Biochemist: The target is a putative hydrolase from Streptomyces: MSTPPQSGPDALPTPAQSVLLLIDHQPLPYLYSHRPTTVFGNVLSLAKAAEACRVPTVLTTSTEEHSGPLLQPLQVLFPDRGPITRTVTDPWQDRRVVDAVQATGRKNLVIAGLYTETCVTLSALHAADEGYAVHVVTDACAGVTAEAHELAVRRMALAGVVPVTRAAVGTRWAPHRTRNQQLLATLVPEAGA

The starting nanobody, numbered sequentially along its chain, is: EVQLVESGGGLVQAGGSLRLSCAASGFTIKKYVLYWYRQAPGKEREWVAAINHEGFAMYADSVKGRFTISRDNSKNTVYLQMNSLKPEDTAVYYCNVQHRDGPVNVTEYWGQGTQVTVSS

Structural biologist: Every structure and change in binding here is computed rather than measured.

Biochemist: Could changing the binder's Ala57 to Thr and Arg100 to Met cost it some grip?

Structural biologist: No, the predicted grip tightens. The start has no reliable pose, but now Met100 in CDR3 rests against target Tyr32 and Val144, which plausibly favor a nonpolar neighbor. Thr57 in CDR2 makes no lasting contact, though its contribution cannot be separated. This mutant becomes the parent sequence, our running best.

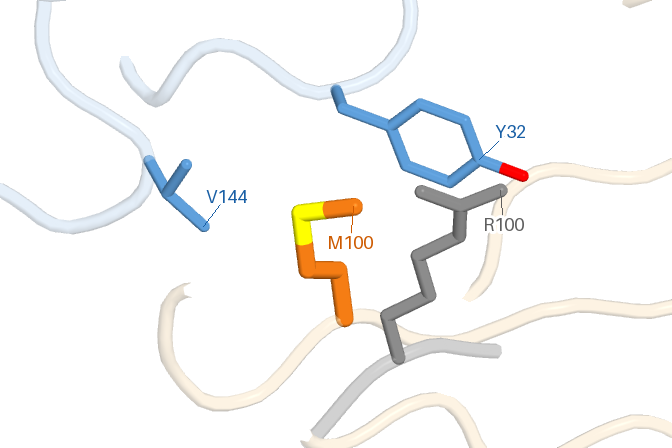
Arg100 to Met near target Tyr32 and Val144, with the old side chain gray, the new orange and target residues blue. Dashes in these pictures mark polar contacts in a single prediction; the text counts only contacts that most of the models share.

Biochemist: In which direction do Tyr35 to His, Asn52 to Asp and Phe56 to Tyr push binding?

Structural biologist: Sharply downward in the prediction, leaving no dependable pose. In the parent sequence, CDR1's Tyr35 hydrogen-bonds to target Tyr32, while in CDR2 Asn52 bonds to the backbone of target Tyr30 and Leu31, and Phe56 lies against those two and Pro36. Asp cannot donate hydrogen bonds as Asn does, which is one possible cause.

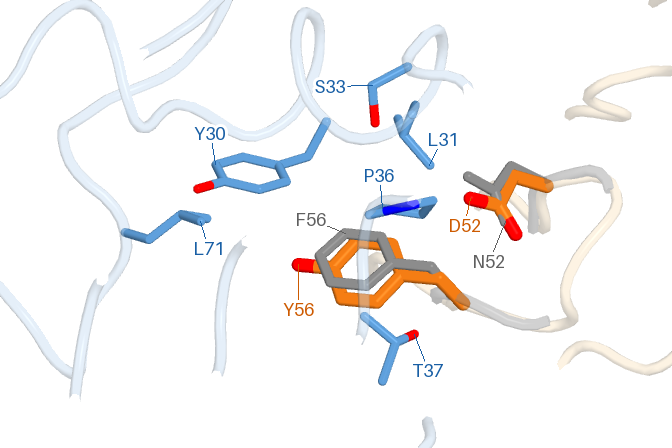
Phe56 to Tyr and Asn52 to Asp, overlaid on the parent pose near target Tyr30, Leu31 and Pro36.

Biochemist: Would Glu54 to Asp with Met58 to Phe count as affinity-maturing?

Structural biologist: No, predicted affinity erodes badly, and the pose becomes uncertain. These CDR2 residues ordinarily touch the target, Glu54 at Arg35 and Pro36, Met58 at Pro27 and Leu31. Asp may be too short, or Phe too bulky.

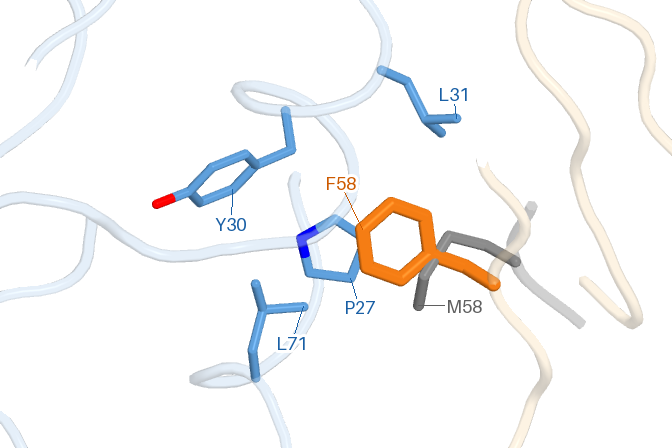
Met58 to Phe near target Pro27 and Leu31.

Biochemist: If the binder carried Phe56 to Trp and Gln98 to Val, would binding strengthen?

Structural biologist: Yes, it is predicted to. Trp56 keeps target Tyr30 and Pro36, gives up Leu31, adds Thr37, Phe40 and Leu71, and hydrogen-bonds to Thr37. In CDR3, Val98 replaces a hydrogen bond to target Tyr32 with nonpolar contact. Binder His53 also shifts from target His34 to Pro36. The larger ring plausibly helps, though neither change is isolated. Both join the parent sequence.

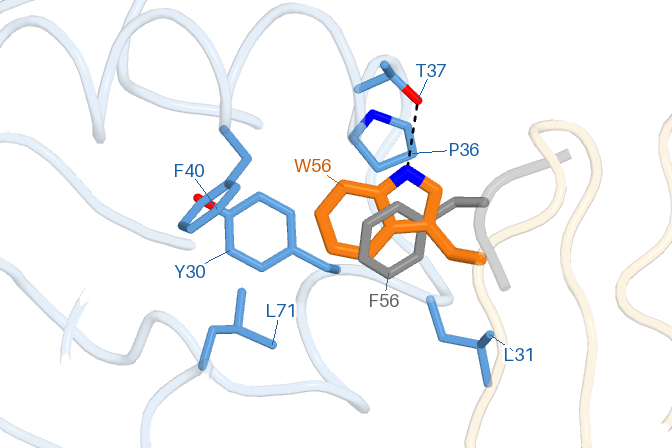
Phe56 to Trp among target Tyr30, Pro36, Thr37, Phe40 and Leu71.

Biochemist: Could Tyr35 to Phe and Trp56 to Phe loosen the grip?

Structural biologist: Yes, the modelled grip loosens greatly, with no trustworthy pose. The changes remove the groups that hydrogen-bond to target Tyr32 and Thr37. Phe56 is compatible with an earlier pose, so I suspect the missing hydroxyl at 35, or the combined loss.

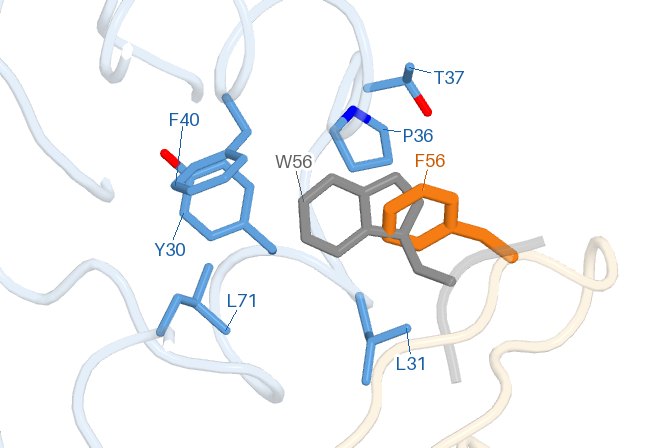
Trp56 to Phe near target Pro36, Thr37 and Phe40.

Biochemist: Which way do Glu54 to Leu and Met58 to Tyr move binding?

Structural biologist: Steeply downward, by prediction, and no clear pose remains. In the current parent sequence, Glu54 hydrogen-bonds to target Thr37, including its backbone, which Leu's side chain cannot do. Met58 nestles against target Pro27 and Leu28, where a rigid ring may fit poorly.

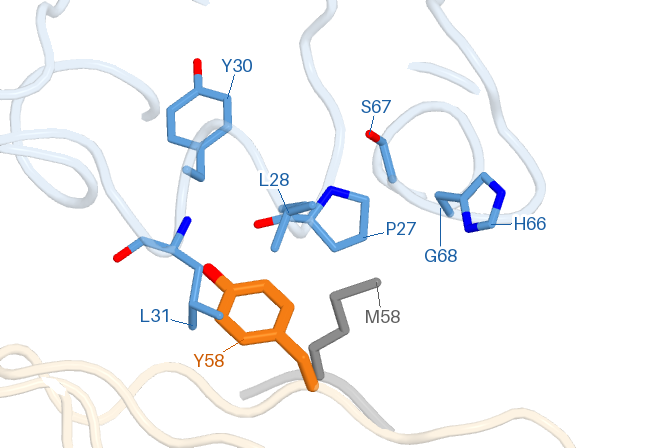
Met58 to Tyr, overlaid on the parent pose near target Pro27 and Leu28.

Biochemist: Would Ile51 to Asn with Asn52 to Arg mature affinity?

Structural biologist: No, computed affinity falls heavily, without a settled pose. Ile51 in CDR2 only grazes target Leu31, but may support its own loop. Arg is probably too long to reproduce Asn52's bonds to the target backbone.

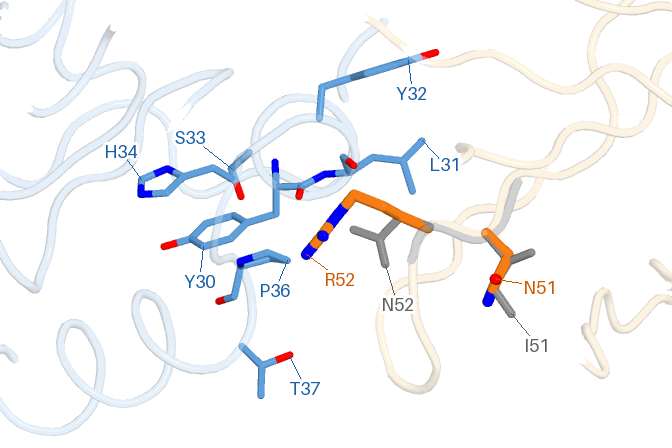
Asn52 to Arg and Ile51 to Asn, overlaid on the parent pose near target Tyr30 and Leu31.

Biochemist: With Ile51 to Tyr, Glu54 to Asp and Trp56 to Pro, would binding get stronger?

Structural biologist: No, it is expected to weaken greatly, and the pose is unresolved. Pro removes the broad ring and constrains the backbone, Asp may fall short of target Thr37, and Tyr adds bulk at the interface's edge. Any could be responsible.

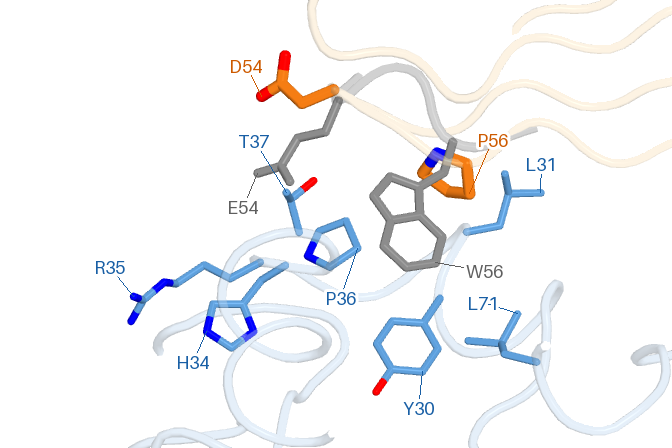
Trp56 to Pro and Glu54 to Asp, overlaid on the parent pose near target Pro36 and Thr37.

Biochemist: Could Ala50 to Leu, Glu54 to His and Trp56 to Phe cost some grip?

Structural biologist: Yes, a great deal in the model, which finds no convincing pose. Both residues that bond to target Thr37 are replaced. Ala50 in CDR2 just brushes target Leu31, so Leu might crowd it.

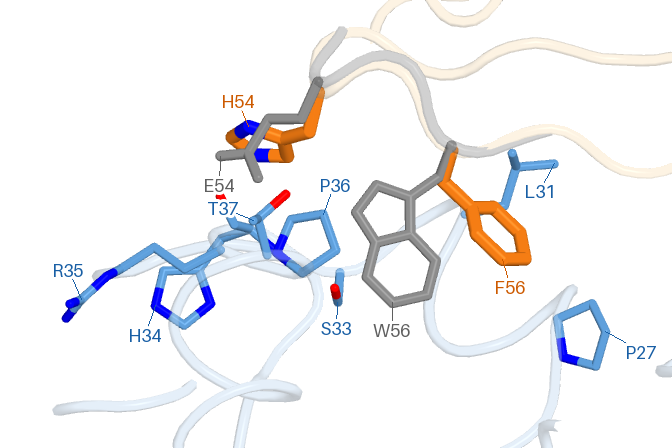
Trp56 to Phe and Glu54 to His, overlaid on the parent pose near target Pro36 and Thr37.

Biochemist: Where do His53 to Lys and Trp56 to Leu push binding?

Structural biologist: Far downward, according to the prediction, with the placement uncertain. His53 in CDR2 normally leans on target Pro36. Leu56 offers less surface than Trp and cannot bond to target Thr37 through its side chain.

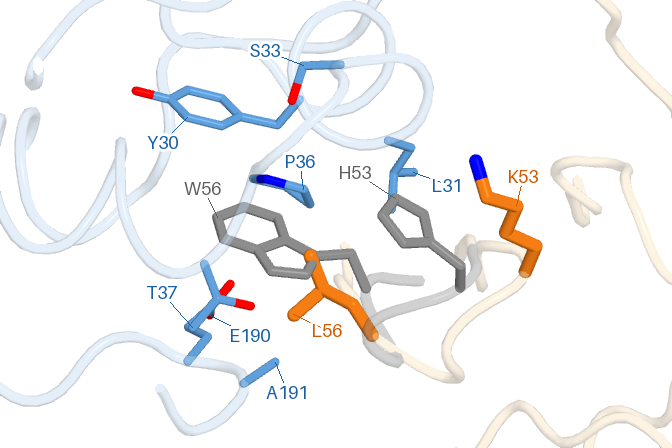
Trp56 to Leu and His53 to Lys near target Ser33, Pro36 and Thr37.

Biochemist: Is Tyr35 to Lys with His53 to Lys affinity-maturing?

Structural biologist: No, predicted affinity erodes, though a pose survives. Lys35 still hydrogen-bonds to target Tyr32, and Lys53 trades Pro36 for the backbone of target Ser33 and His34. However, binder Met100 loses contact with Tyr32, so hydrogen bonds alone seem insufficient. Since Lys53 permits a pose here, losing Trp56 probably contributes to the previous mutant's larger drop.

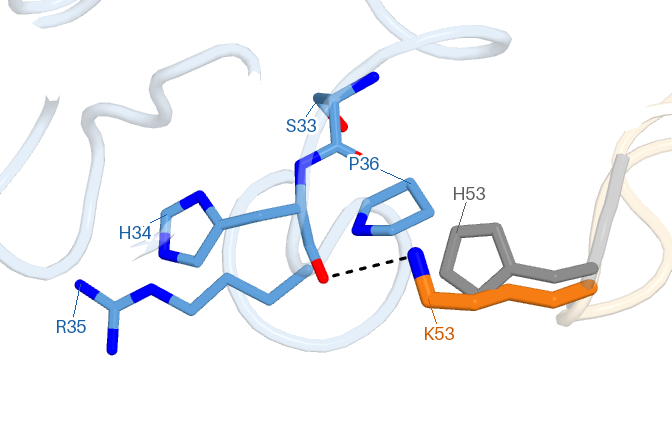
His53 to Lys near target Ser33, His34 and Pro36.

Biochemist: Would Val104 to Gly and Val106 to Tyr strengthen binding?

Structural biologist: Yes, predicted binding gets stronger. Neither CDR3 position touches the target consistently, before or after, so the contacts don't explain it. Both changes enter the parent sequence.

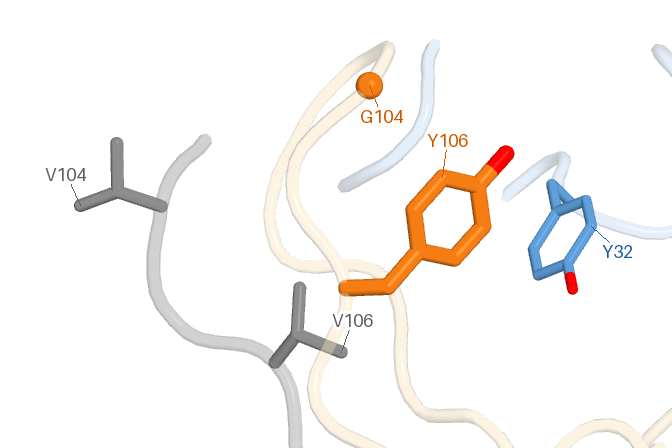
Val106 to Tyr and Val104 to Gly, shown with target Tyr32.

Biochemist: Could Met58 to Phe and Glu108 to Ile weaken the grip?

Structural biologist: Yes, the predicted grip loosens severely, and no firm pose emerges. Glu108 in CDR3 has no stable target contact, whereas Met58 sits against target Pro27 and Leu28. Every mutant with a ring at 58 fares badly, suggesting crowding, although each carries another change.

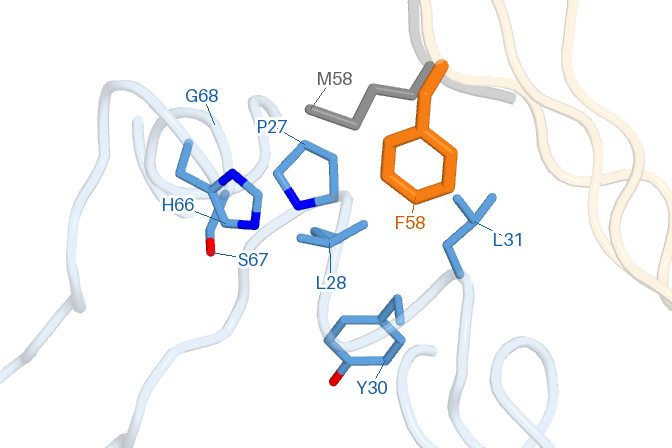
Met58 to Phe, overlaid on the parent pose near target Pro27 and Leu28.

Biochemist: In which direction do Tyr35 to Trp, Ile51 to Met and Pro103 to Tyr push binding?

Structural biologist: Upward, in the prediction. Trp35 keeps the contact and hydrogen bond with target Tyr32 while reaching Leu28 and Leu31. Met51 skims target Leu31 as Ile did, and CDR3's Tyr103 loses Pro's faint contact with target Thr118. Trp's added nonpolar surface is the likeliest explanation, though unproven. All three enter the parent sequence.

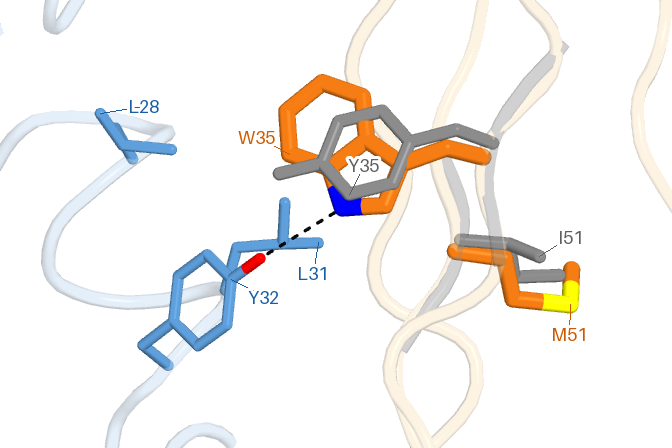
Tyr35 to Trp and Ile51 to Met near target Leu28, Leu31 and Tyr32.

Biochemist: Would His53 to Met with Gly102 to Pro mature affinity?

Structural biologist: No, computed affinity drops steeply. His53 by now bonds to the backbone of target His34, while Met53 makes no persistent contact. Pro102 in CDR3 sits more firmly against target Thr145, and binder Asn52 and Met100 gain contacts with target Pro36 and Tyr115. Yet Asn52 loses its bond to target Tyr30, and Glu54 and Trp56 each lose one to Thr37, suggesting that CDR2 shifts. The parent sequence stands.

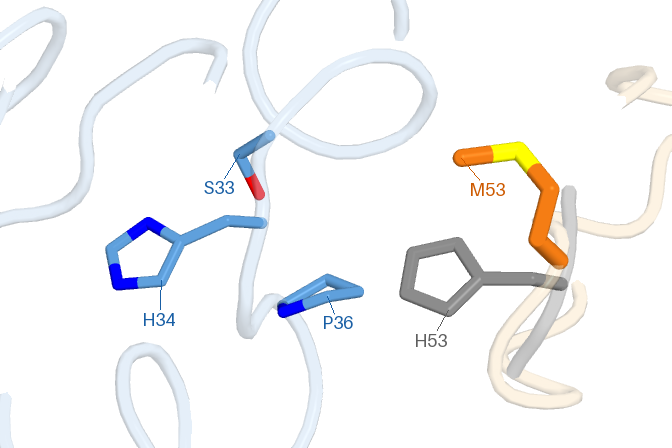
His53 to Met near target Ser33, His34 and Pro36.

Biochemist: Which design is best overall?

Structural biologist: The mutant that introduces Trp35, Met51 and Tyr103, with a confident modelled interface and far better predicted binding than the start: EVQLVESGGGLVQAGGSLRLSCAASGFTIKKYVLWWYRQAPGKEREWVAAMNHEGWTMYADSVKGRFTISRDNSKNTVYLQMNSLKPEDTAVYYCNVVHMDGYGNYTEYWGQGTQVTVSS

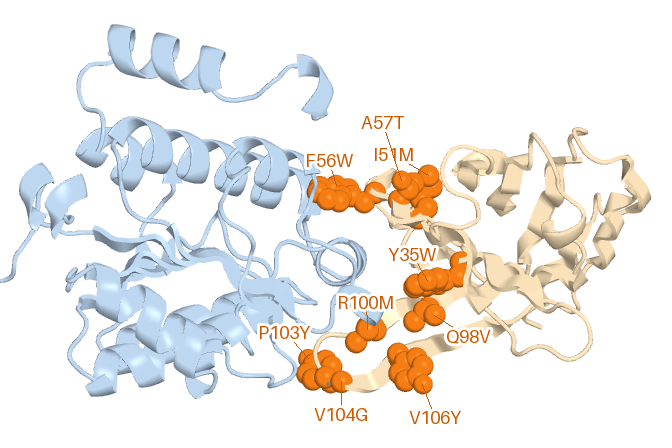
The final complex, target pale blue and binder pale orange, with side chains that differ from the start as orange spheres.

Biochemist: What does this target want from a binder?

Structural biologist: The predictions favor nonpolar cover for target Leu28, Leu31 and Tyr32, shared among binder Val33, Trp35, Ala50, Val98 and Met100, with a large ring at 35 that can also hydrogen-bond. In CDR2, they favor Asn52 and His53 bonding to the target backbone, Glu54 and a broad Trp56 bonding to target Thr37, and a flexible Met58 against target Pro27 and Leu28.

They disfavor mutants with rings at 58, smaller residues replacing Trp56, or substitutes for Asn52, His53 and Glu54. Because the changes always come in groups, these single-position preferences remain inferences.